# Exploring a nanobody interface with a TetR family regulator

The target is a TetR family transcriptional regulator from Massilia: AAPRPLMGRFVQQSLLDAAEQLFVEQGVSRTTLQHIATAAGVTRGAIYWHFDDKGALFNAMMDRATLPFECALCVMEQANVSDPLHDVRDFMLEIFRVTEQEPGPRRVFEIASLKVEFVDELDAVRERRSQSQQEWMMHVEGRIRLGLESGQVRAGVNPRTIALGLWATMDGMIRNWMFEPKAFGLMETGMHVIDTLLDGIRARPIA

The binder starts as this nanobody: EVQLVESGGGVVQPGGSLRLSCVASRIDVELTSMAWYRQTPGNQRDWLATIYDSGSTFYADSVKGRFTVSRDNAKNTVYLQMNSLRPEDTALYYCRDRDRGYWGQGTLVTVSS

The two are predicted to dock like this:
């Protein structure tokens, strides 16, 4: 039977903690809800009360790990927008910082990047990833549009194309860093790459 | 299984307000990330707002300042308060369980003079 809401939150968090540990150790495909329930010290019935399947649990795990980015975005969006490209820069650097320096989010992003096989049973995971990319791109695209309107971004720039390029760059840098973290500093290298891309779209003074 | 039932749609004049409701069954909205989307014919569903299980809220730029997402955990219901409505807000509005991927059947909002 399902516990009261406060007890339900405690059990849910314990299940997510156990899942993160098992997913890192043996991958998503080889980990079952029963494995997670056993590791968390709860019954099979209890875990199925919280999550229909492994994909739902994975998505809850991802939501927990990405909350710092959403908080950082919220703070940046409340600020007076005088340099929208700087806003994009700071947001992307915060993603790199959290990934490199925050153990919880780092672990979850490692699982998402390296330990997930997209098969039919993980359709909800694929859909959440697609929606998260769309939401991220919408925020970045919006900032680039503000830069066009203010003249800070050079005329002719396609905001959606640039947002897609920035997403792909960020995603690729994180994946490569996860594969071999000692090969480069994610924040340091990321800053240089992002600054180069953003400098490439800034309006130039008339010669 | 999980069912999401939207209600509160209708016809409203420009500048008006509506409050949409999404009643959930088989899940606890307090423990679930929930979102609102809308769709016009022939287009993809557009994300509008998310409320995380933590209570944190986030909005698409097109609705920020006009729409507010909230929840009542005792009623297992998520709301979308829509103010300063415009003709371009006319759409079918959907509630979504972000964790499991379930959609409601939608509620129609028409903004016309």
């Amino acid at each position: 039977a399902a516990p009261r809401p406060l007890m339900g939150r405690f059990v849910q968090q314990s299940l997510l903690d156990a899942a993160e540990q098992l997913f890192v150790e043996q991958g998503v495909s080889r980990t079952t809800l029963q494995h997670i329930a056993t590791a968390a010290g709860v019954t099979r019935g209890a875990i199925y009360w919280h999550f229909d399947d492994k994909g739902a649990l994975f998505n809850a795990m991802m939501d927990r790990a990405t909350l710092p980015f959403e908080c950082a975005l919220c703070v940046m969006e409340q600020a007076n927008v005088s340099d929208p490209l700087h806003d994009v820069r700071d947001f992307m650097l915060e993603i790199f910082r959290v990934t490199e320096q925050e153990p919880g989010p780092r672990r979850v992003f490692e699982i998402a990047s390296l330990k997930v096989e997209f098969v039919d049973e993980l359709d909800a995971v694929r859909e959440r990833r697609s929606q998260s990319q769309q939401e991220w791109m919408m925020h970045v695209e919006g900032r680039i549009r503000l830069g066009l309107e203010s003249g800070q971004v050079r005329a002719g720039v396609n905001p959606r194309t640039i947002a897609l390029g920035l997403w792909a760059t960020m995603d690729g840098m994180i994946r490569n860093w996860m594969f071999e973290p000692k090969a480069f500093g994610l924040m340091e290298t990321g800053m240089h790459v992002i600054d180069t891309l953003l400098d490439g779209i800034r309006a130039r003074p008339i010669a | 299984e999980v069912q999401l039932v939207e209600s509160g749609g209708g016809v409203v004049q420009p500048g008006g307000s509506l409050r949409l409701s999404c009643v959930a069954s088989r899940i606890d909205v307090e423990l679930t990330s929930m979102a609102w989307y809308r769709q016009t014919p022939g287009n993809q569903r557009d994300w509008l707002a998310t409320i995380y299980d933590s209570g944190s809220t986030f909005y698409a730029d097109s609705v920020k300042g006009r729409f507010t997402v909230s929840r009542d955990n005792a009623k297992n219901t998520v709301y979308l308060q829509m103010n300063s409505l415009r003709p371009e807000d006319t759409a079918l509005y959907y509630c979504r369980d972000r964790d499991r991927g379930y959609w409601g059947q939608g509620t129609l909002v028409t903004v016309s003079s």

Residues are numbered sequentially along each chain, without an antibody numbering scheme. Every structure and outcome here is computed, and none has been confirmed by experiment.

The site is mostly helical and rich in acidic residues. In the starting model, the binder's CDR1 loop meets target R9, Q12 and D63, while CDR2 lies along the target stretch from D63 to C74. CDR3 reaches target residues from H50 to D63 and from E127 to E135. The framework also takes part, with binder Y37 against target Q131 and binder W47 against target E135 and M138.

Each variant makes one substitution in the baseline, meaning the best design so far.

## 1. S33E

With S33E in CDR1, predicted affinity decreases. The original serine donates a hydrogen bond to target D63, whereas the glutamate variant has no reliable predicted pose. A longer, negatively charged side chain probably sits poorly beside that aspartate. S33 stays.

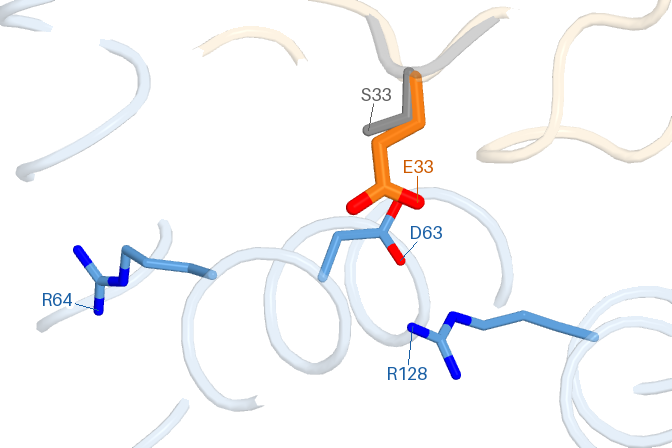
S33E is overlaid on the baseline pose near target D63, R64 and R128, with the old side chain in gray, the new one in orange and target residues in blue. In every panel, a dashed line is a polar contact in that particular model; a bond that most other predictions lack is treated as absent in the text.

## 2. S56L

The CDR2 substitution S56L outperforms the baseline in silico. Serine only grazes target L67, but leucine rests against target E70 and C71. Its branched hydrocarbon side chain plausibly covers the cysteine and the nonpolar stem of the glutamate.

Elsewhere, binder T50 gains a hydrogen bond to target E135, while a few contacts disappear, including the backbone hydrogen bond from binder L31 to target Q12. S56L joins the baseline.

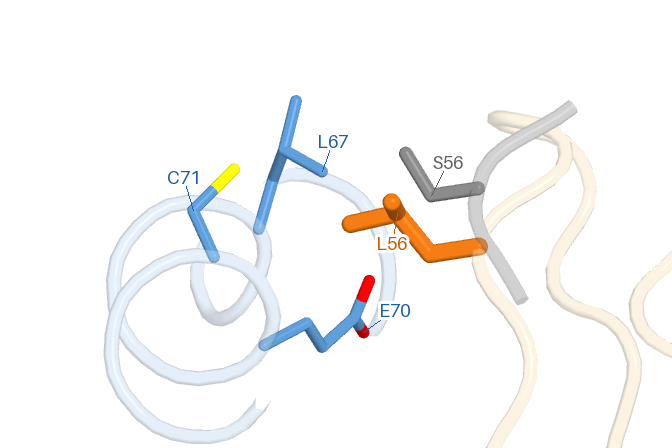
S56L is shown with target L67, E70 and C71.

## 3. R100M

R100M, in CDR3, causes a large decrease in predicted affinity. Arginine hydrogen-bonds to the backbone of target H50 and lies against target A56. With methionine, the binder cannot be placed confidently. Methionine is also long and flexible but has no side-chain hydrogen bond donor, which suggests that arginine's polar tip matters here. R100 is retained.

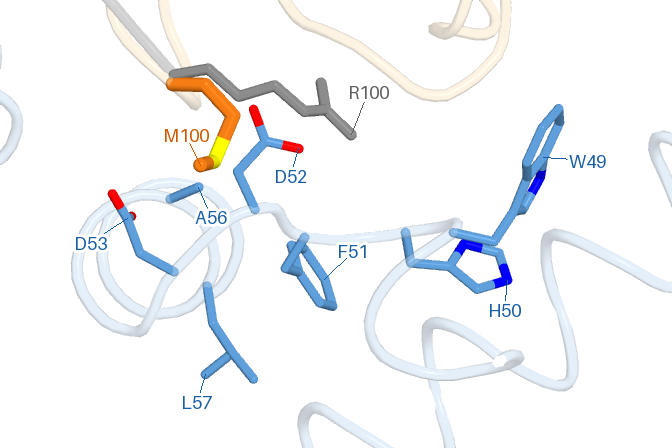
R100M is overlaid on the baseline pose, with target residues including H50, D52 and A56.

## 4. S33Y

Back in CDR1, S33Y underperforms by a wide margin in silico. Tyrosine has a hydroxyl, like the serine that bonds to target D63, but carries it at the far end of a bulky ring. Crowding is a reasonable explanation, although there is no dependable pose to check it against. The baseline keeps serine.

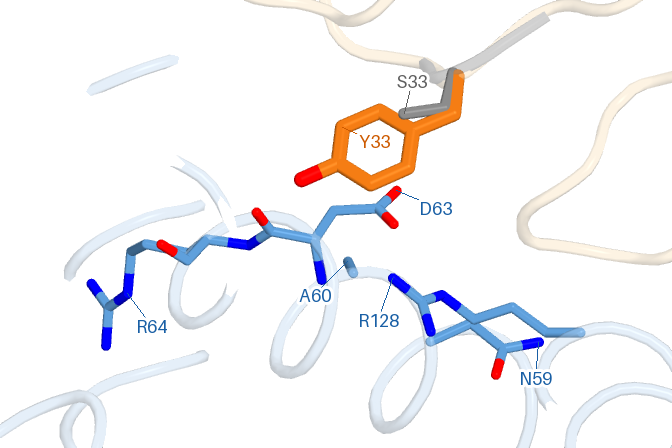
S33Y is overlaid on the baseline pose among target N59, A60, D63, R64 and R128.

## 5. R96Y

The modelled interface deteriorates sharply with R96Y in CDR3. Arginine forms a salt bridge with target E127, and the tyrosine variant yields no trustworthy arrangement of the two proteins. This result alone cannot separate the loss of charge from a poor fit of the large ring. The substitution is dropped.

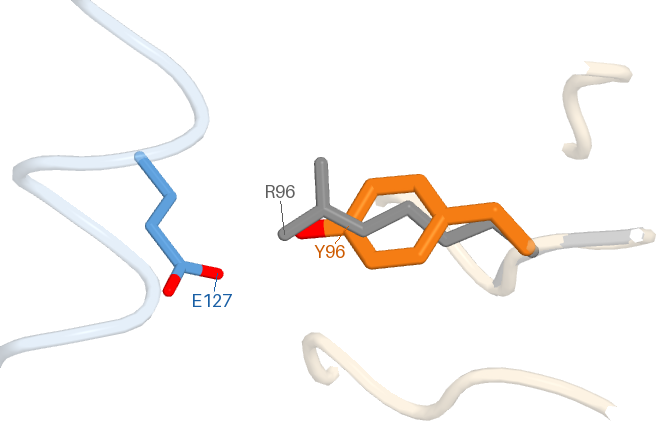
R96Y is overlaid on the baseline pose beside target E127.

## 6. D99Y

D99Y, also in CDR3, brings a large increase in predicted affinity. Aspartate holds a negative charge close to target D63. Tyrosine preserves the backbone hydrogen bond to target N59, settles against target N59, A60 and D63, and hydrogen-bonds to D63 as well. The likely benefit is that a repulsion gives way to packing and a polar partnership.

Binder R26 also picks up contact with target W49, binder F58 reaches target H139, and binder L31 recovers its bond to target Q12. Binder W47 and R98 lose polar contacts with target E135, but D99Y is carried forward.

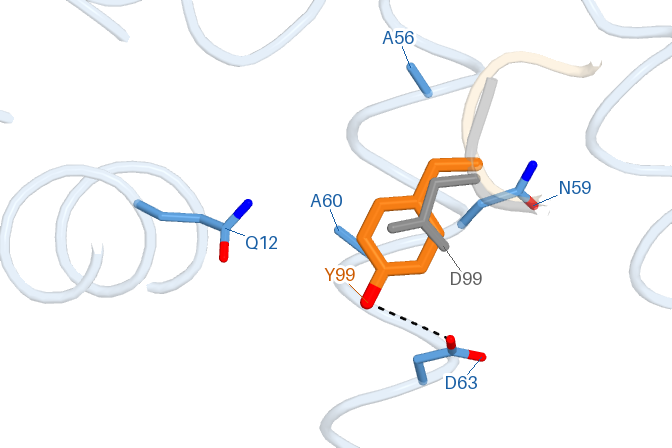
D99Y is shown with target Q12, A56, N59, A60 and D63.

## 7. R100I

The CDR3 variant R100I heavily underperforms the new baseline in silico. Arginine here bonds to the backbone of target H50 and leans on target D52, while the isoleucine variant's pose is uncertain. Both hydrophobic replacements fare poorly, suggesting that this acidic corner prefers a positive hydrogen bond donor. Arginine remains.

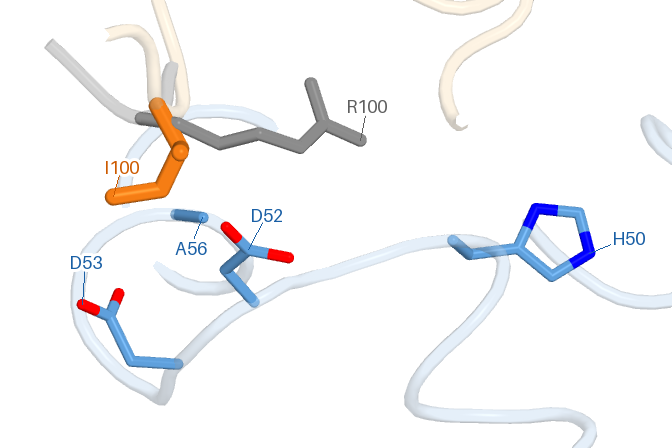
R100I is shown with target H50, D52, D53 and A56.

## 8. R96H

With R96H in CDR3, the modelled interface improves. The salt bridge to target E127 is exchanged for a hydrogen bond to target Q131. Nearby, binder W47 regains its hydrogen bond to target E135 and binder R98 its salt bridge to that residue, while binder Y37 switches from hydrogen bonding to packing against target Q131.

The salt bridge at position 96 is therefore dispensable in the model. Histidine's compact polar ring may fit where tyrosine's larger one does not. R96H enters the baseline.

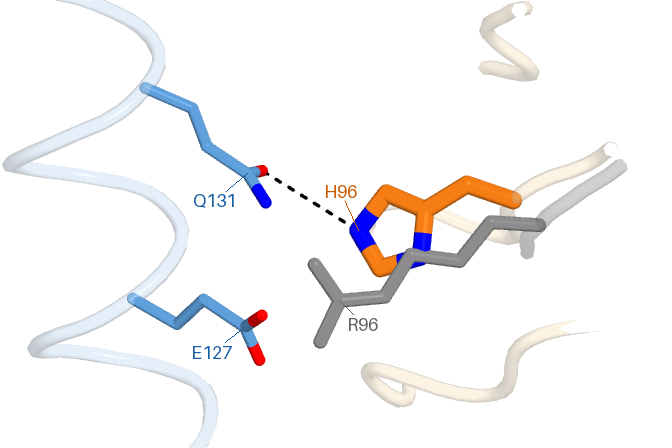
R96H is shown with target E127 and Q131.

## 9. Y52R

Predicted affinity decreases with Y52R in CDR2. Tyrosine lies against target D63 and E70 and hydrogen-bonds to target E135. Arginine forms salt bridges with all three, which looks attractive, but it also approaches the positive target R128. That repulsion, or the cost of stripping water from charged groups, may outweigh the new pairings. Y52 stays.

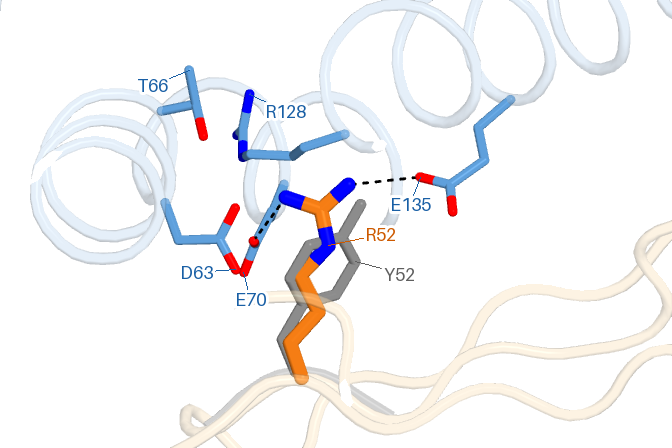
Y52R is shown with target D63, T66, E70, R128 and E135.

## 10. Y52S

At the same position, Y52S makes the modelled interface deteriorate severely. Serine merely brushes target L67, giving up tyrosine's packing and its hydrogen bond to target E135. Binder T50 loses its bond to E135 too. Together with the arginine result, this points to a need for a large, neutral side chain with a polar tip. The baseline is unchanged.

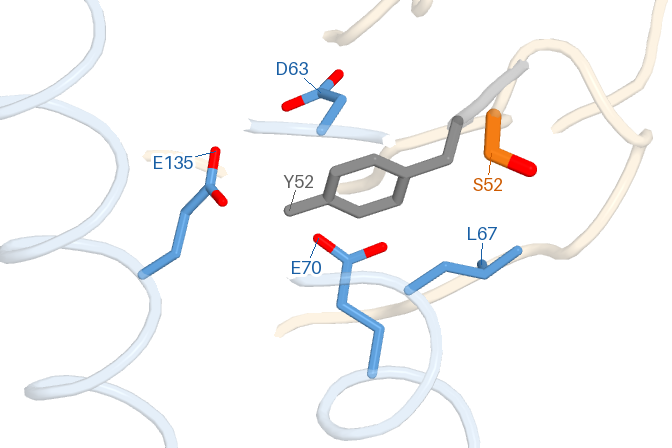
Y52S is shown with target D63, L67, E70 and E135.

## 11. S54D

S54D, in CDR2, greatly underperforms in silico. Serine has only marginal contact with target L67, and aspartate just skims target R9 and L67, so direct contacts do little to explain the drop. Binder T50 and Y52 both lose hydrogen bonds to target E135, hinting that another negative charge beside binder D53 may disturb the loop. Serine is kept.

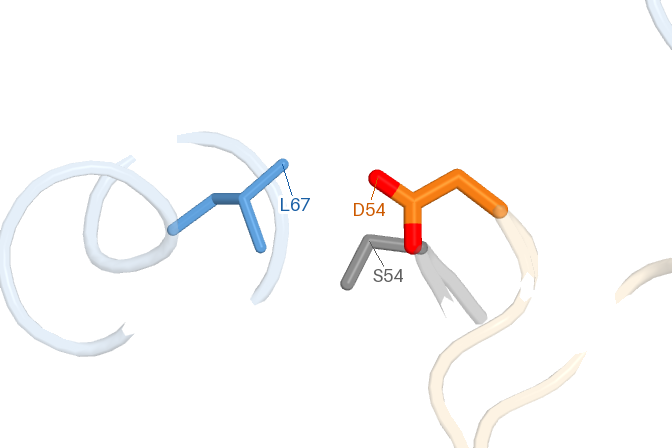
S54D is shown beside target L67.

## 12. S33N

The CDR1 substitution S33N decreases predicted affinity. Asparagine keeps the hydrogen bond to target D63 and adds packing there, yet binder W47, T50 and Y52 all lose their hydrogen bonds to target E135. Since glutamate and tyrosine also fall short, the position seems to favor a small residue, and S33 remains.

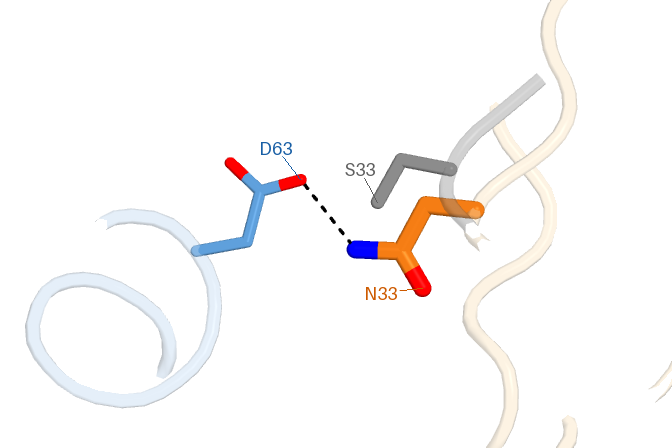
S33N is shown beside target D63.

## 13. L31F

The modelled interface deteriorates with L31F in CDR1. Phenylalanine retains leucine's contact with target R9 and backbone hydrogen bond to target Q12, and additionally touches target G8. Farther away, binder W103 loses a hydrogen bond to target E127. The local contacts offer no clear cause, and leucine stays.

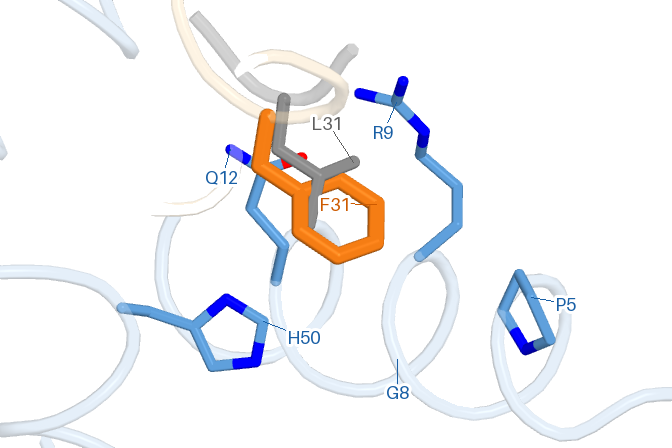
L31F is shown with target P5, G8, R9, Q12 and H50.

## 14. Y59W

Y59W, at the end of CDR2, leaves predicted affinity essentially unchanged. Either ring makes only glancing contact with target H139, and no other contacts change, as one might expect at the edge of an interface. The baseline keeps tyrosine.

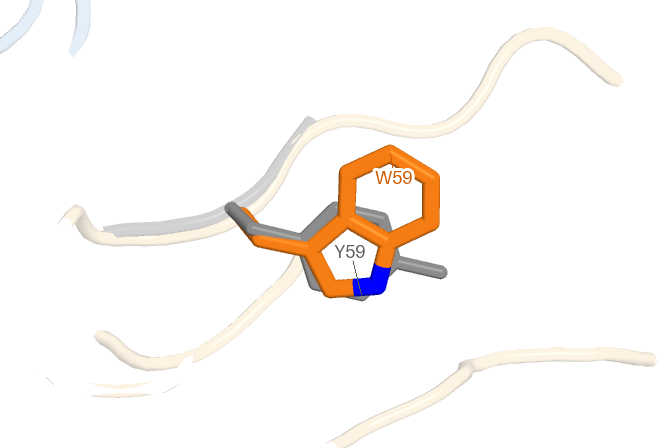
Y59W is shown with no target residue close enough to be drawn.

## 15. L56K

In CDR2, L56K underperforms the baseline in silico. Lysine lies against target L67, leaving the target E70 and C71 patch that leucine covers, and it forms no salt bridge with E70. Binder Y52 also loses its hydrogen bond to target E135. Leucine's advantage over both serine and lysine suggests that nonpolar packing suits this spot, and L56 is retained.

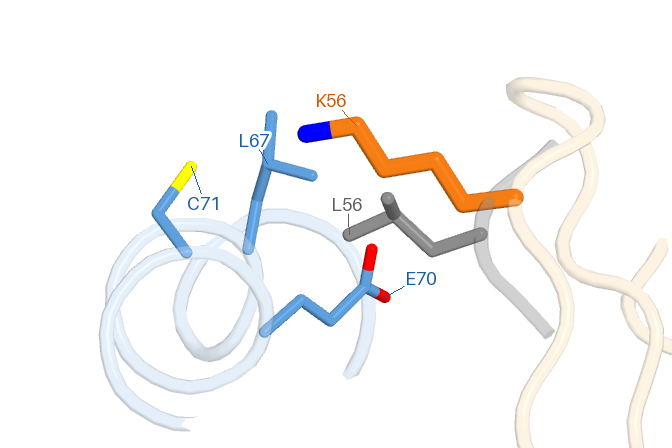
L56K is shown with target L67, E70 and C71.

## The final design

The best design combines S56L, R96H and D99Y. It far outperforms the start in silico, and its interface is predicted with confidence.

Its sequence is: EVQLVESGGGVVQPGGSLRLSCVASRIDVELTSMAWYRQTPGNQRDWLATIYDSGLTFYADSVKGRFTVSRDNAKNTVYLQMNSLRPEDTALYYCHDRYRGYWGQGTLVTVSS

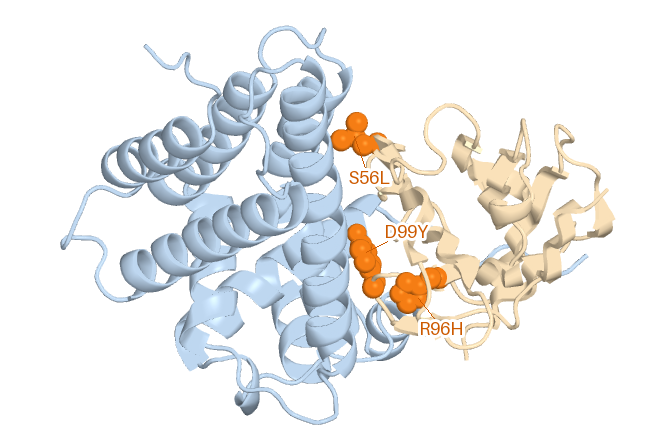
The final complex shows the target in pale blue and the binder in pale orange, with the S56L, R96H and D99Y side chains as orange spheres.

## What this target wants

The predictions favor neutral side chains that combine packing with hydrogen bonding around target D63 and E135. Binder Y52 and Y99 fill that role, alongside a small donor, S33. They also favor leucine at binder position 56 against target E70 and C71, a compact histidine at 96 facing target Q131, and arginine at 100 to engage target H50 and D52. Binder W47, T50 and R98 complete the modelled network around target E135, though none is varied directly.

The same predictions argue against larger residues at binder position 33, hydrophobic replacements at 100, tyrosine at 96, phenylalanine at 31 and aspartate at 54 or 99. Although the site is acidic, added positive charge does not help at 52 or 56. Here the models prefer side chains that fit the surface and preserve the hydrogen bonds around them.